Q: The target is yeast small ribosomal subunit protein uS19: SQAVNAKKRVFKTHSYRGVDLEKLLEMSTEDFVKLAPARVRRRFARGMTSKPAGFMKKLRAAKLAAPENEKPAPVRTHMRNMIIVPEMIGSVVGIYNGKAFNQVEIRPEMLGHYLGEFSITYTPVRHGRAGATTSRFIPLK

The starting binder is a nanobody: QLQLVESGGGLVQAGGSMRLSCAASRNFRRYMIGWHRQAPGKQRELVAKINYDDQDYADSVKGRFTISRDNTKNTVYLQMNSLKVEDTAVYYCAAIDPGLNIFYWGQGTQVTVSS

Predicted structure:
């Protein structure tokens, strides 16, 4: 039988502090934190309590439950200041913005950023501005 | 990039046991790992999968098969007990990168269960 290993050309120049995308995807959270800047390392040492662990367990469960080739069910969170780590890649997260949960698929390019960077703080719906962007109910242009 | 090699297949009598191994060429801790099988003339089907410490199984093998892994050896195992003739198939190991929606497949190992 034929080996079905996907050898993919790297189409993107994504890296994080000198480590390319493919290696980043293989890293544990602990290894990623060691690679990260001091502010990220201090945050993991200082602020990582049971809430992040519970959230990560829900993400793992959602991935396991998903049918093949389908995205995991979204997991909602208020933790806008959670740093995106490799374990989160491929998860779908609903990120609270003060009024609603914005659904975001976590992609490798987001590593090292805060979750909240991908859910813009609530902006009131503008009346009378039809068709100027994607939707009149989502003012994020 | 990630390469997977299955081993441990062969001939076994119905009611017997067998353990399949899937060795990865590098650290695979973050991948979801699955065992699939394809019987002659049938479509490939998922048998078992493991993501970190959580496991899931096809109904046809629950209670008989156990998936596990050893991160120090970069190896995933499928322990198959109480084997039946209908378990005869080529068994494939797969590693799934959900962030890139990429599957890495091994070449397969034949399991034949004789009555």
């Amino acid at each position: 039988s034929q080996a079905v290993n996907a050898k993919k050309r790297v189409f993107k120049t994504h890296s994080y502090r000198g480590v390319d995308l493919e290696k980043l995807l293989e890293m544990s959270t602990e290894d990623f934190v060691k690679l990260a800047p001091a502010r990220v390392r201090r945050r993991f040492a200082r602020g990582m309590t049971s809430k992040p662990a519970g959230f990560m367990k829900k993400l793992r469960a959602a991935k396991l439950a998903a049918p093949e080739n389908e995205k995991p069910a979204p997991v909602r969170t208020h933790m806008r200041n959670m740093i995106i780590v490799p374990e989160m890649i491929g998860s779908v997260v609903g990120i609270y913005n003060g009024k609603a949960f914005n659904q975001v698929e976590i992609r490798p390019e987001m590593l090292g950023h805060y979750l909240g960077e991908f859910s813009i703080t609530y902006t009131p719906v503008r009346h009378g501005r039809a068709g100027a962007t994607t939707s009149r109910f989502i003012p994020l242009k | 990039q990630l390469q997977l090699v299955e081993s441990g297949g062969g001939l076994v009598q119905a009611g017997g046991s067998m353990r399949l191994s899937c060795a990865a060429s590098r650290n695979f801790r973050r991948y979801m790992i699955g065992w699939h099988r394809q019987a002659p003339g049938k479509q490939r089907e998922l048998v078992a999968k493991i993501n970190y410490d959580d496991q899931d199984y096809a109904d046809s093998v629950k209670g008989r098969f156990t998936i596990s892994r050893d991160n120090t050896k970069n190896t995933v195992y499928l322990q198959m007990n109480s084997l039946k003739v209908e378990d005869t198939a080529v068994y494939y190991c797969a590693a799934i990168d959900p962030g890139l929606n990429i599957f890495y497949w091994g070449q397969g190992t034949q399991v034949t269960v004789s009555s």

A: Every structure and binding outcome here is computed rather than measured.

Q: With each chain numbered sequentially, the binder's I96, in CDR3, has no steady target contact. How does binding shift, if at all, with I96R?

A: Predicted binding shifts upward, and I96R is carried forward. The binder repositions, and R96 lies against target E68 and hydrogen-bonds to the backbones of E68 and E70. A long, positive hydrogen-bond donor probably suits this acidic loop better than isoleucine.

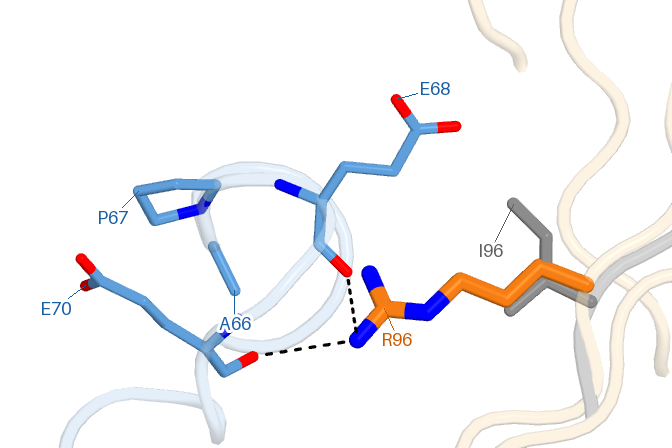
I96R beside target A66, P67, E68 and E70, with the old side chain gray, the new one orange and target residues blue. The close-ups each come from a single predicted structure, whose polar contacts are dashed; the text goes by what most predictions agree on, which may be fewer bonds.

Q: In CDR1, R30 touches target L25 and hydrogen-bonds to its backbone. Y52 in CDR2 rests on target R60 and E87, and P98 in CDR3 grazes K63 and G90. What is the expected effect of R30Y, Y52M and P98F?

A: They are expected to enhance binding greatly, and all three are kept. Y30 contacts target L25, M27, P86 and E87 and hydrogen-bonds to the M27 and T29 backbones. M52 retains the tyrosine's partners, while F98 settles against target K63, P72 and G90. The new rings plausibly fill out the interface, though no mutation can be credited individually.

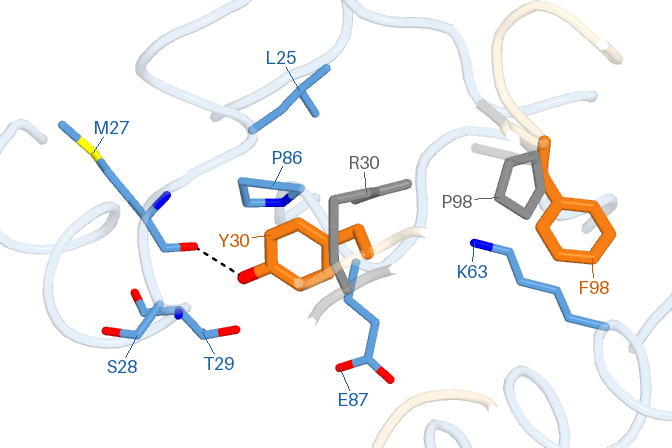
R30Y and P98F with target L25, M27, T29, K63, P86 and E87.

Q: D56 in CDR2 leans on target L64. Is binding diminished in the D56Y variant?

A: Yes, predicted binding is diminished. Y56 still meets L64, but binder Y30 loses its hold on target T29 and P86, and M52 on E87. The larger ring may disturb the fit, despite some new contacts elsewhere.

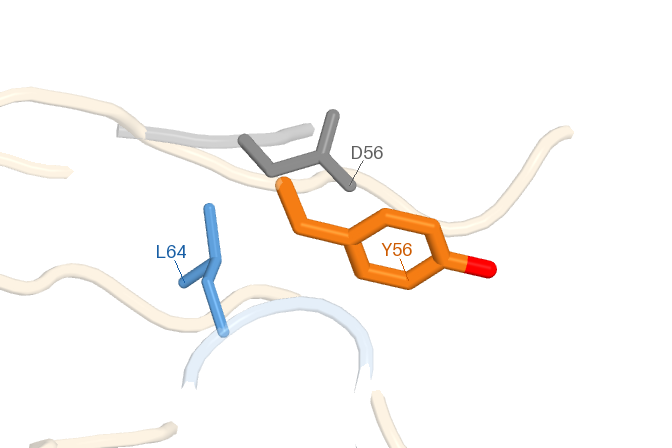
D56Y beside target L64.

Q: N51 in CDR2 skims target R60, K63 and L64, and I102 in CDR3 has no lasting partner. Does N51Y with I102R enhance binding?

A: No, modelled binding is about the same, so the variant is set aside. Y51 lies along target R60 and K63, hydrogen-bonding to K63, and R102 reaches I138. These gains may be offset as binder Y30 loses its bond to target T29 and M52 leaves E87.

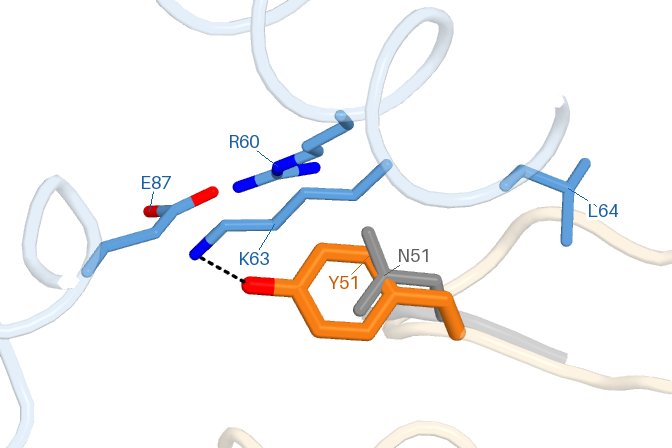
N51Y among target R60, K63, L64 and E87.

Q: M32 in CDR1 sits against target L64, and N101 in CDR3 brushes N69. Assume M32W and N101T are introduced. Is binding predicted to drop?

A: Yes, it is predicted to drop sharply, with no reliable placement of the binder. Tryptophan may be too bulky beside target L64, but its effect cannot be separated from that of N101T.

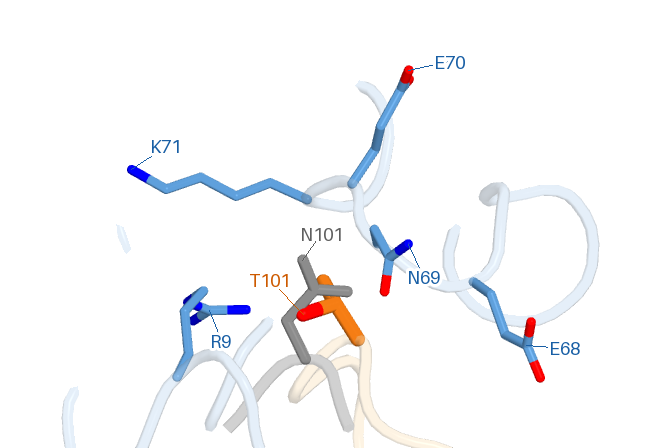
N101T with target R9, E68, N69, E70 and K71.

Q: R29 in CDR1 hydrogen-bonds to the backbone of target E26 and touches M27 and S28. F103 in CDR3 rests on target E68. How does binding shift with R29L and F103N?

A: It shifts far downward in the prediction. The bound arrangement is too uncertain for new contacts to be read. Leucine cannot donate a side-chain hydrogen bond and asparagine lacks the ring, so either mutation could be responsible.

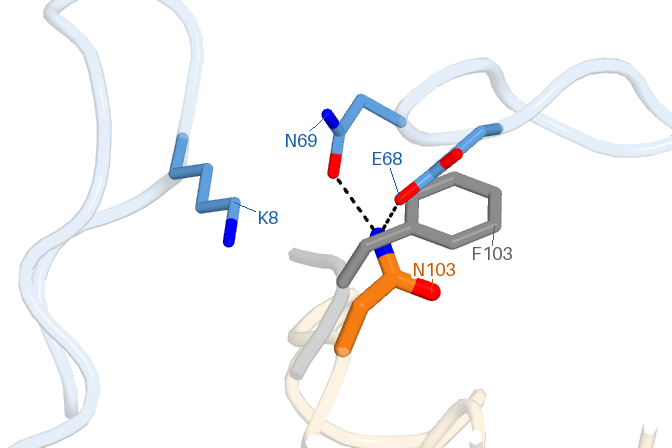
F103N near target K8, E68 and N69.

Q: Given that binder D56 touches target L64 and F103 touches E68, what is the expected effect of D56E with F103H?

A: The pair is expected to diminish binding severely, and no trustworthy pose emerges. Both mutations look mild, one preserving the charge and the other a ring, and there are no dependable contacts to explain the loss.

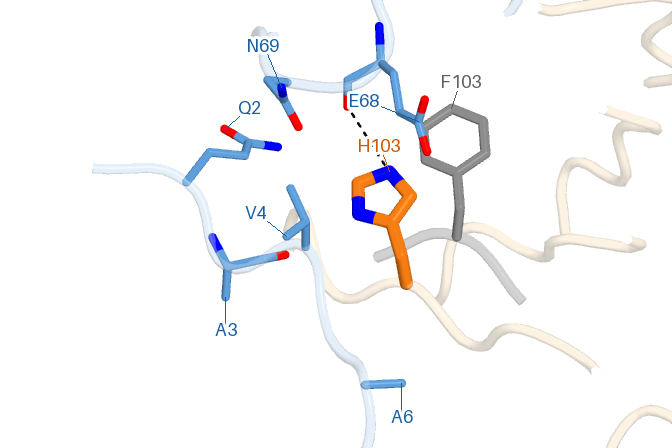
F103H with target Q2, A3, V4, A6, E68 and N69.

Q: Is binding diminished by R29L alone, which replaces the arginine lying along target E26, M27 and S28?

A: Yes, computed binding is greatly diminished, again without a well-defined complex. R29L is thus enough to account for the earlier loss alongside F103N. The arginine's backbone hydrogen bond, and perhaps its charge near acidic E26, probably helps anchor CDR1.

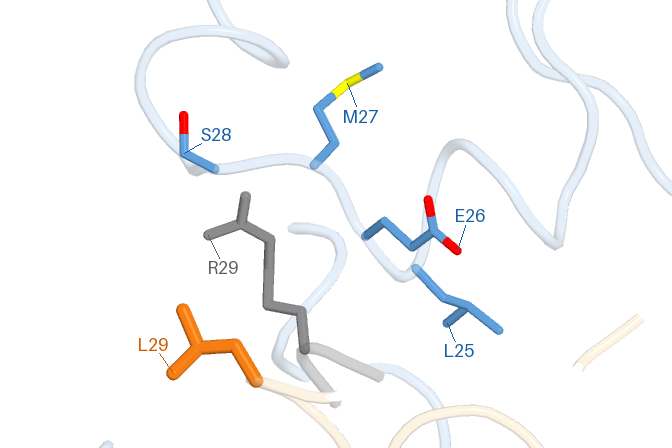
R29L beside target L25, E26, M27 and S28.

Q: In CDR3, F98 contacts target K63, P72 and G90, G99 just reaches I89 and G90, and F103 meets E68. Does a variant with F98Y, G99I and F103Y enhance binding?

A: No, it strongly reduces predicted binding, and the binder moves. Y98 keeps target K63 and G90 but loses P72, I99 contacts L21, L25 and I89, and Y103 only grazes E68 and N69. Binder R26 loses a salt bridge to target E22, and Y30 loosens at M27 and T29. Accommodating the larger CDR3 side chains may cost CDR1 its fit.

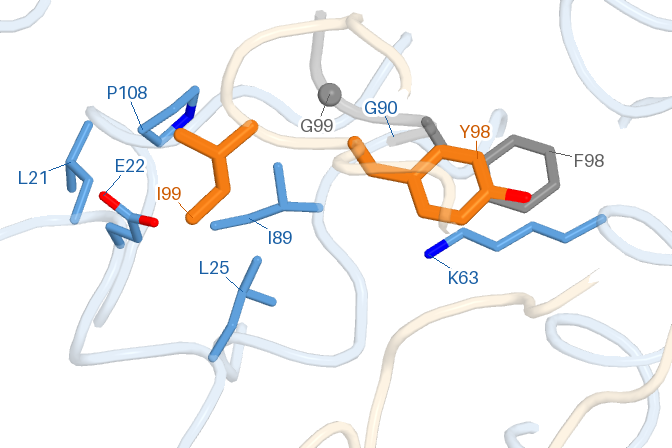
F98Y and G99I with target L21, L25, K63, I89 and G90.

Q: F28 in CDR1 has no stable target contact, while L100 and N101 in CDR3 lightly touch target K7 and N69, respectively. With F28I, L100T and N101G, is binding predicted to drop?

A: Yes, it is predicted to drop steeply. T100 meets target F11, I28 and G101 have no steady partners, and binder R29 loses its bond to the target's E26 backbone. F28 might support the shape of CDR1, though this variant does not isolate it.

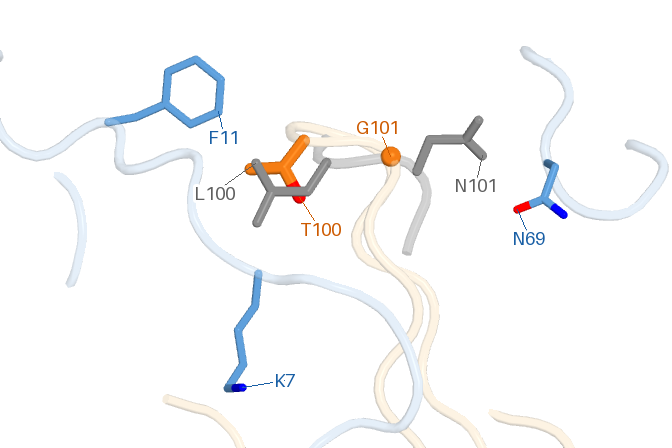
L100T and N101G near target K7, F11 and N69.

Q: How does binding shift with F98Q and G99Y, replacing the ring against target K63, P72 and G90 and the glycine near I89 and G90?

A: Modelled binding shifts downward. In an altered pose, Q98 retains only target K63, while Y99 reaches I89, R107 and P108. Binder R96 loses its backbone bonds to target P67 and E70. The new tyrosine apparently cannot make up for the lost contacts.

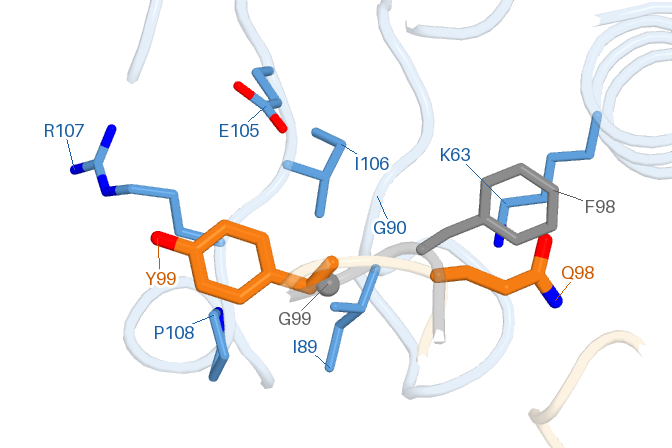
F98Q and G99Y with target K63, I89, G90, R107 and P108.

Q: D53 in CDR2 makes glancing contact with target R60. What is the expected effect of D53W together with F98W, which enlarges the ring on target K63, P72 and G90?

A: They are expected to diminish binding greatly. W98 keeps those partners and W53 lies on target R60 and E87, but the pose changes. Binder M52 loses target R60, Y30 its bond to T29, and R26 its salt bridge to E22. W53 may compete with M52 for space, or W98 may push the binder aside.

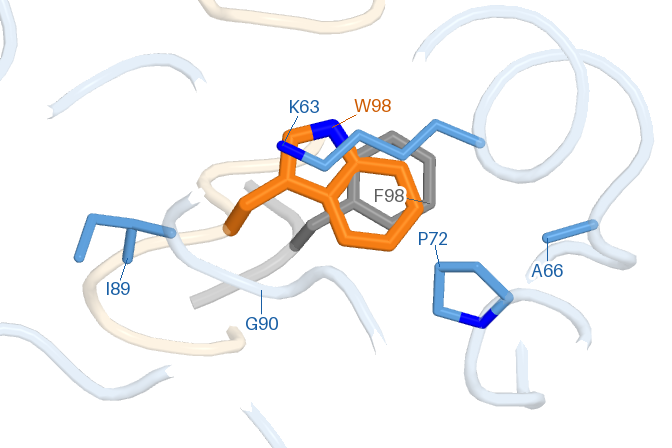
F98W among target K63, A66, P72, I89 and G90.

Q: Q55 in CDR2 scarcely meets target L64. Is binding diminished in the Q55D variant?

A: Yes, it is predicted to be diminished. D55 is just as marginal, so its own contacts do not explain this. The effect may be indirect, since binder R29 loses its bond to target E26, M52 leaves E87 and D56 leaves L64.

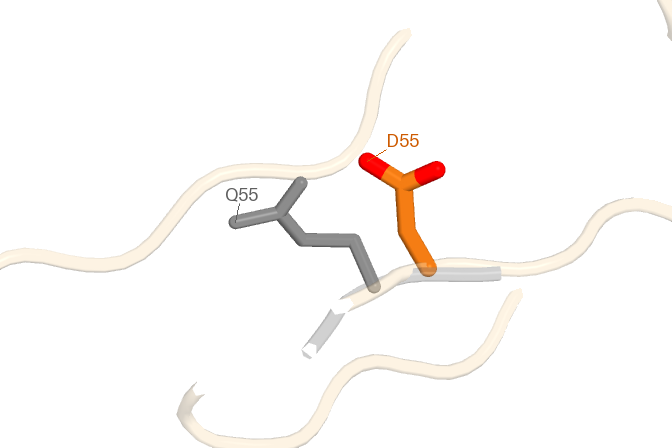
Q55D, with no target residue close enough to be drawn.

Q: Binder Y30 spans target L25, M27, P86 and E87 and bonds to the M27 and T29 backbones, while G99 skims I89 and G90. Does Y30M with G99T enhance binding?

A: No, it reduces computed binding by a wide margin. M30 touches target L25, P86 and I89 without either hydrogen bond, and T99 meets P108. Binder R29 also loses its bond to target E26. Hydrophobic contact alone may be insufficient at position 30, although G99T could contribute.

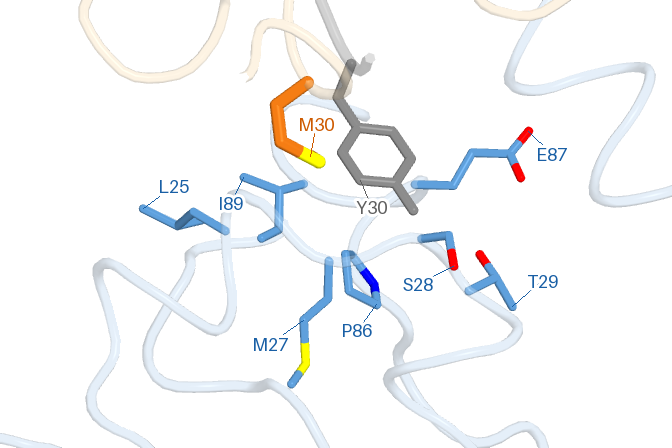
Y30M with target L25, M27, T29, P86, E87 and I89.

Q: Binder N51 only brushes target R60, K63 and L64, as N101 does N69. Assume N51Y and N101G are introduced together. Is binding predicted to drop?

A: No, it is predicted to rise slightly, making this the best design so far. Y51 rests on target R60 and K63 and hydrogen-bonds to K63 and the E87 backbone. G101 has no steady contact, and binder R96 gains a bond to the target's A66 backbone. Tyrosine's reach may help, but N51Y gives no net gain with I102R, so the credit belongs to the pair.

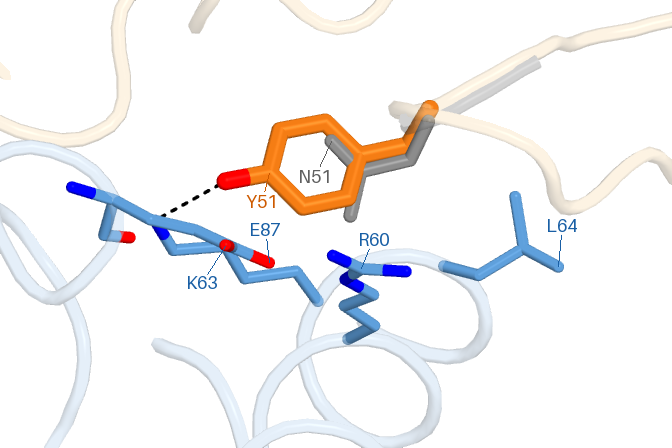
N51Y beside target R60, K63, L64 and E87.

Q: In CDR2, K49 touches target L64 and bonds to its backbone, and Q55 grazes the same leucine. Y30 covers target L25, M27, P86 and E87. What is the expected effect of Y30E, K49Y and Q55V?

A: They are expected to diminish binding drastically, leaving no credible pose. Glutamate would put negative charge near target E87 in place of a ring, and K49Y may sacrifice the backbone bond, but the causes cannot be separated.

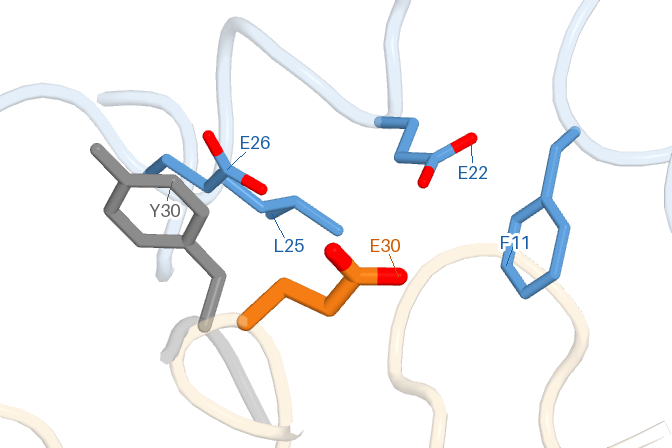
Y30E, with the old binder laid onto the new pose, near target F11, E22, L25 and E26.

Q: Binder G99 lightly meets target I89 and G90, and F103 lies on E68. Is binding diminished with G99A and F103N?

A: No, predicted binding is about level, and the best design so far stays as it is. A99 grazes target F11, L25, I89 and P108, and N103 hydrogen-bonds to N69. Alanine seems small enough to fit, and the new bond may compensate for the lost ring.

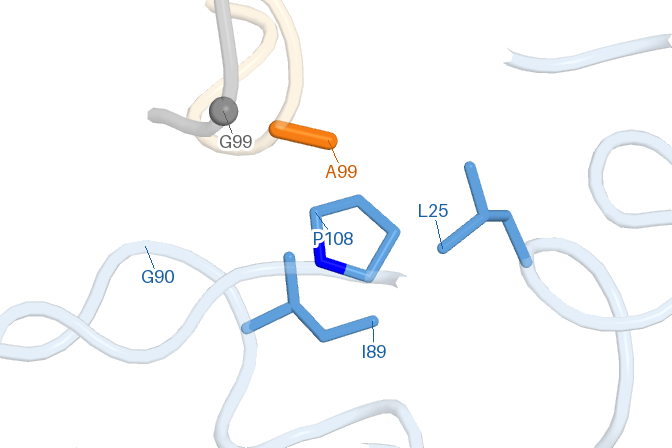
G99A near target L25, I89, G90 and P108.

Q: Which design is best overall?

A: The one carrying R30Y, N51Y, Y52M, I96R, P98F and N101G, which has a confidently modelled interface and is predicted to bind far better than the start: QLQLVESGGGLVQAGGSMRLSCAASRNFRYYMIGWHRQAPGKQRELVAKIYMDDQDYADSVKGRFTISRDNTKNTVYLQMNSLKVEDTAVYYCAARDFGLGIFYWGQGTQVTVSS

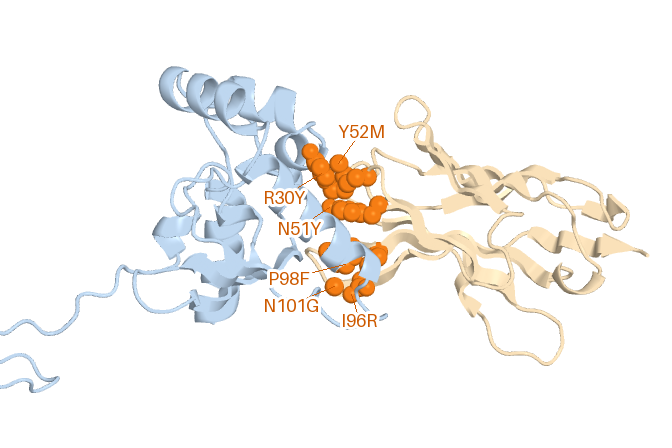
The whole final complex, with the target pale blue, the binder pale orange and side chains that differ from the start as orange spheres.

Q: What does this target want from a binder?

A: The predictions favor side chains that combine packing with hydrogen bonds to the target's backbone. In CDR1, that means arginine at 29 along target E26 to S28, and tyrosine at 30 bridging the L25 and P86 regions. In CDR3, it means arginine at 96 for the target loop from A66 to E70, supported by phenylalanine at 98 against K63, P72 and G90. The two arginines have the clearest evidence, since single mutations isolate them.

Along the target helix from R60 to L64, the favored design places Y51 and M52 on R60, and M32, K49 and D56 around L64. Small residues suit binder positions 99 and 101, and 103 tolerates asparagine, at least alongside G99A.

The predictions disfavor leucine at 29, aspartate at 55 and tyrosine at 56. They also disfavor the combinations that replace Y30 or F98, introduce tryptophan, or enlarge position 99 beyond alanine. New contacts seldom appear to pay when they loosen the existing backbone hydrogen bonds.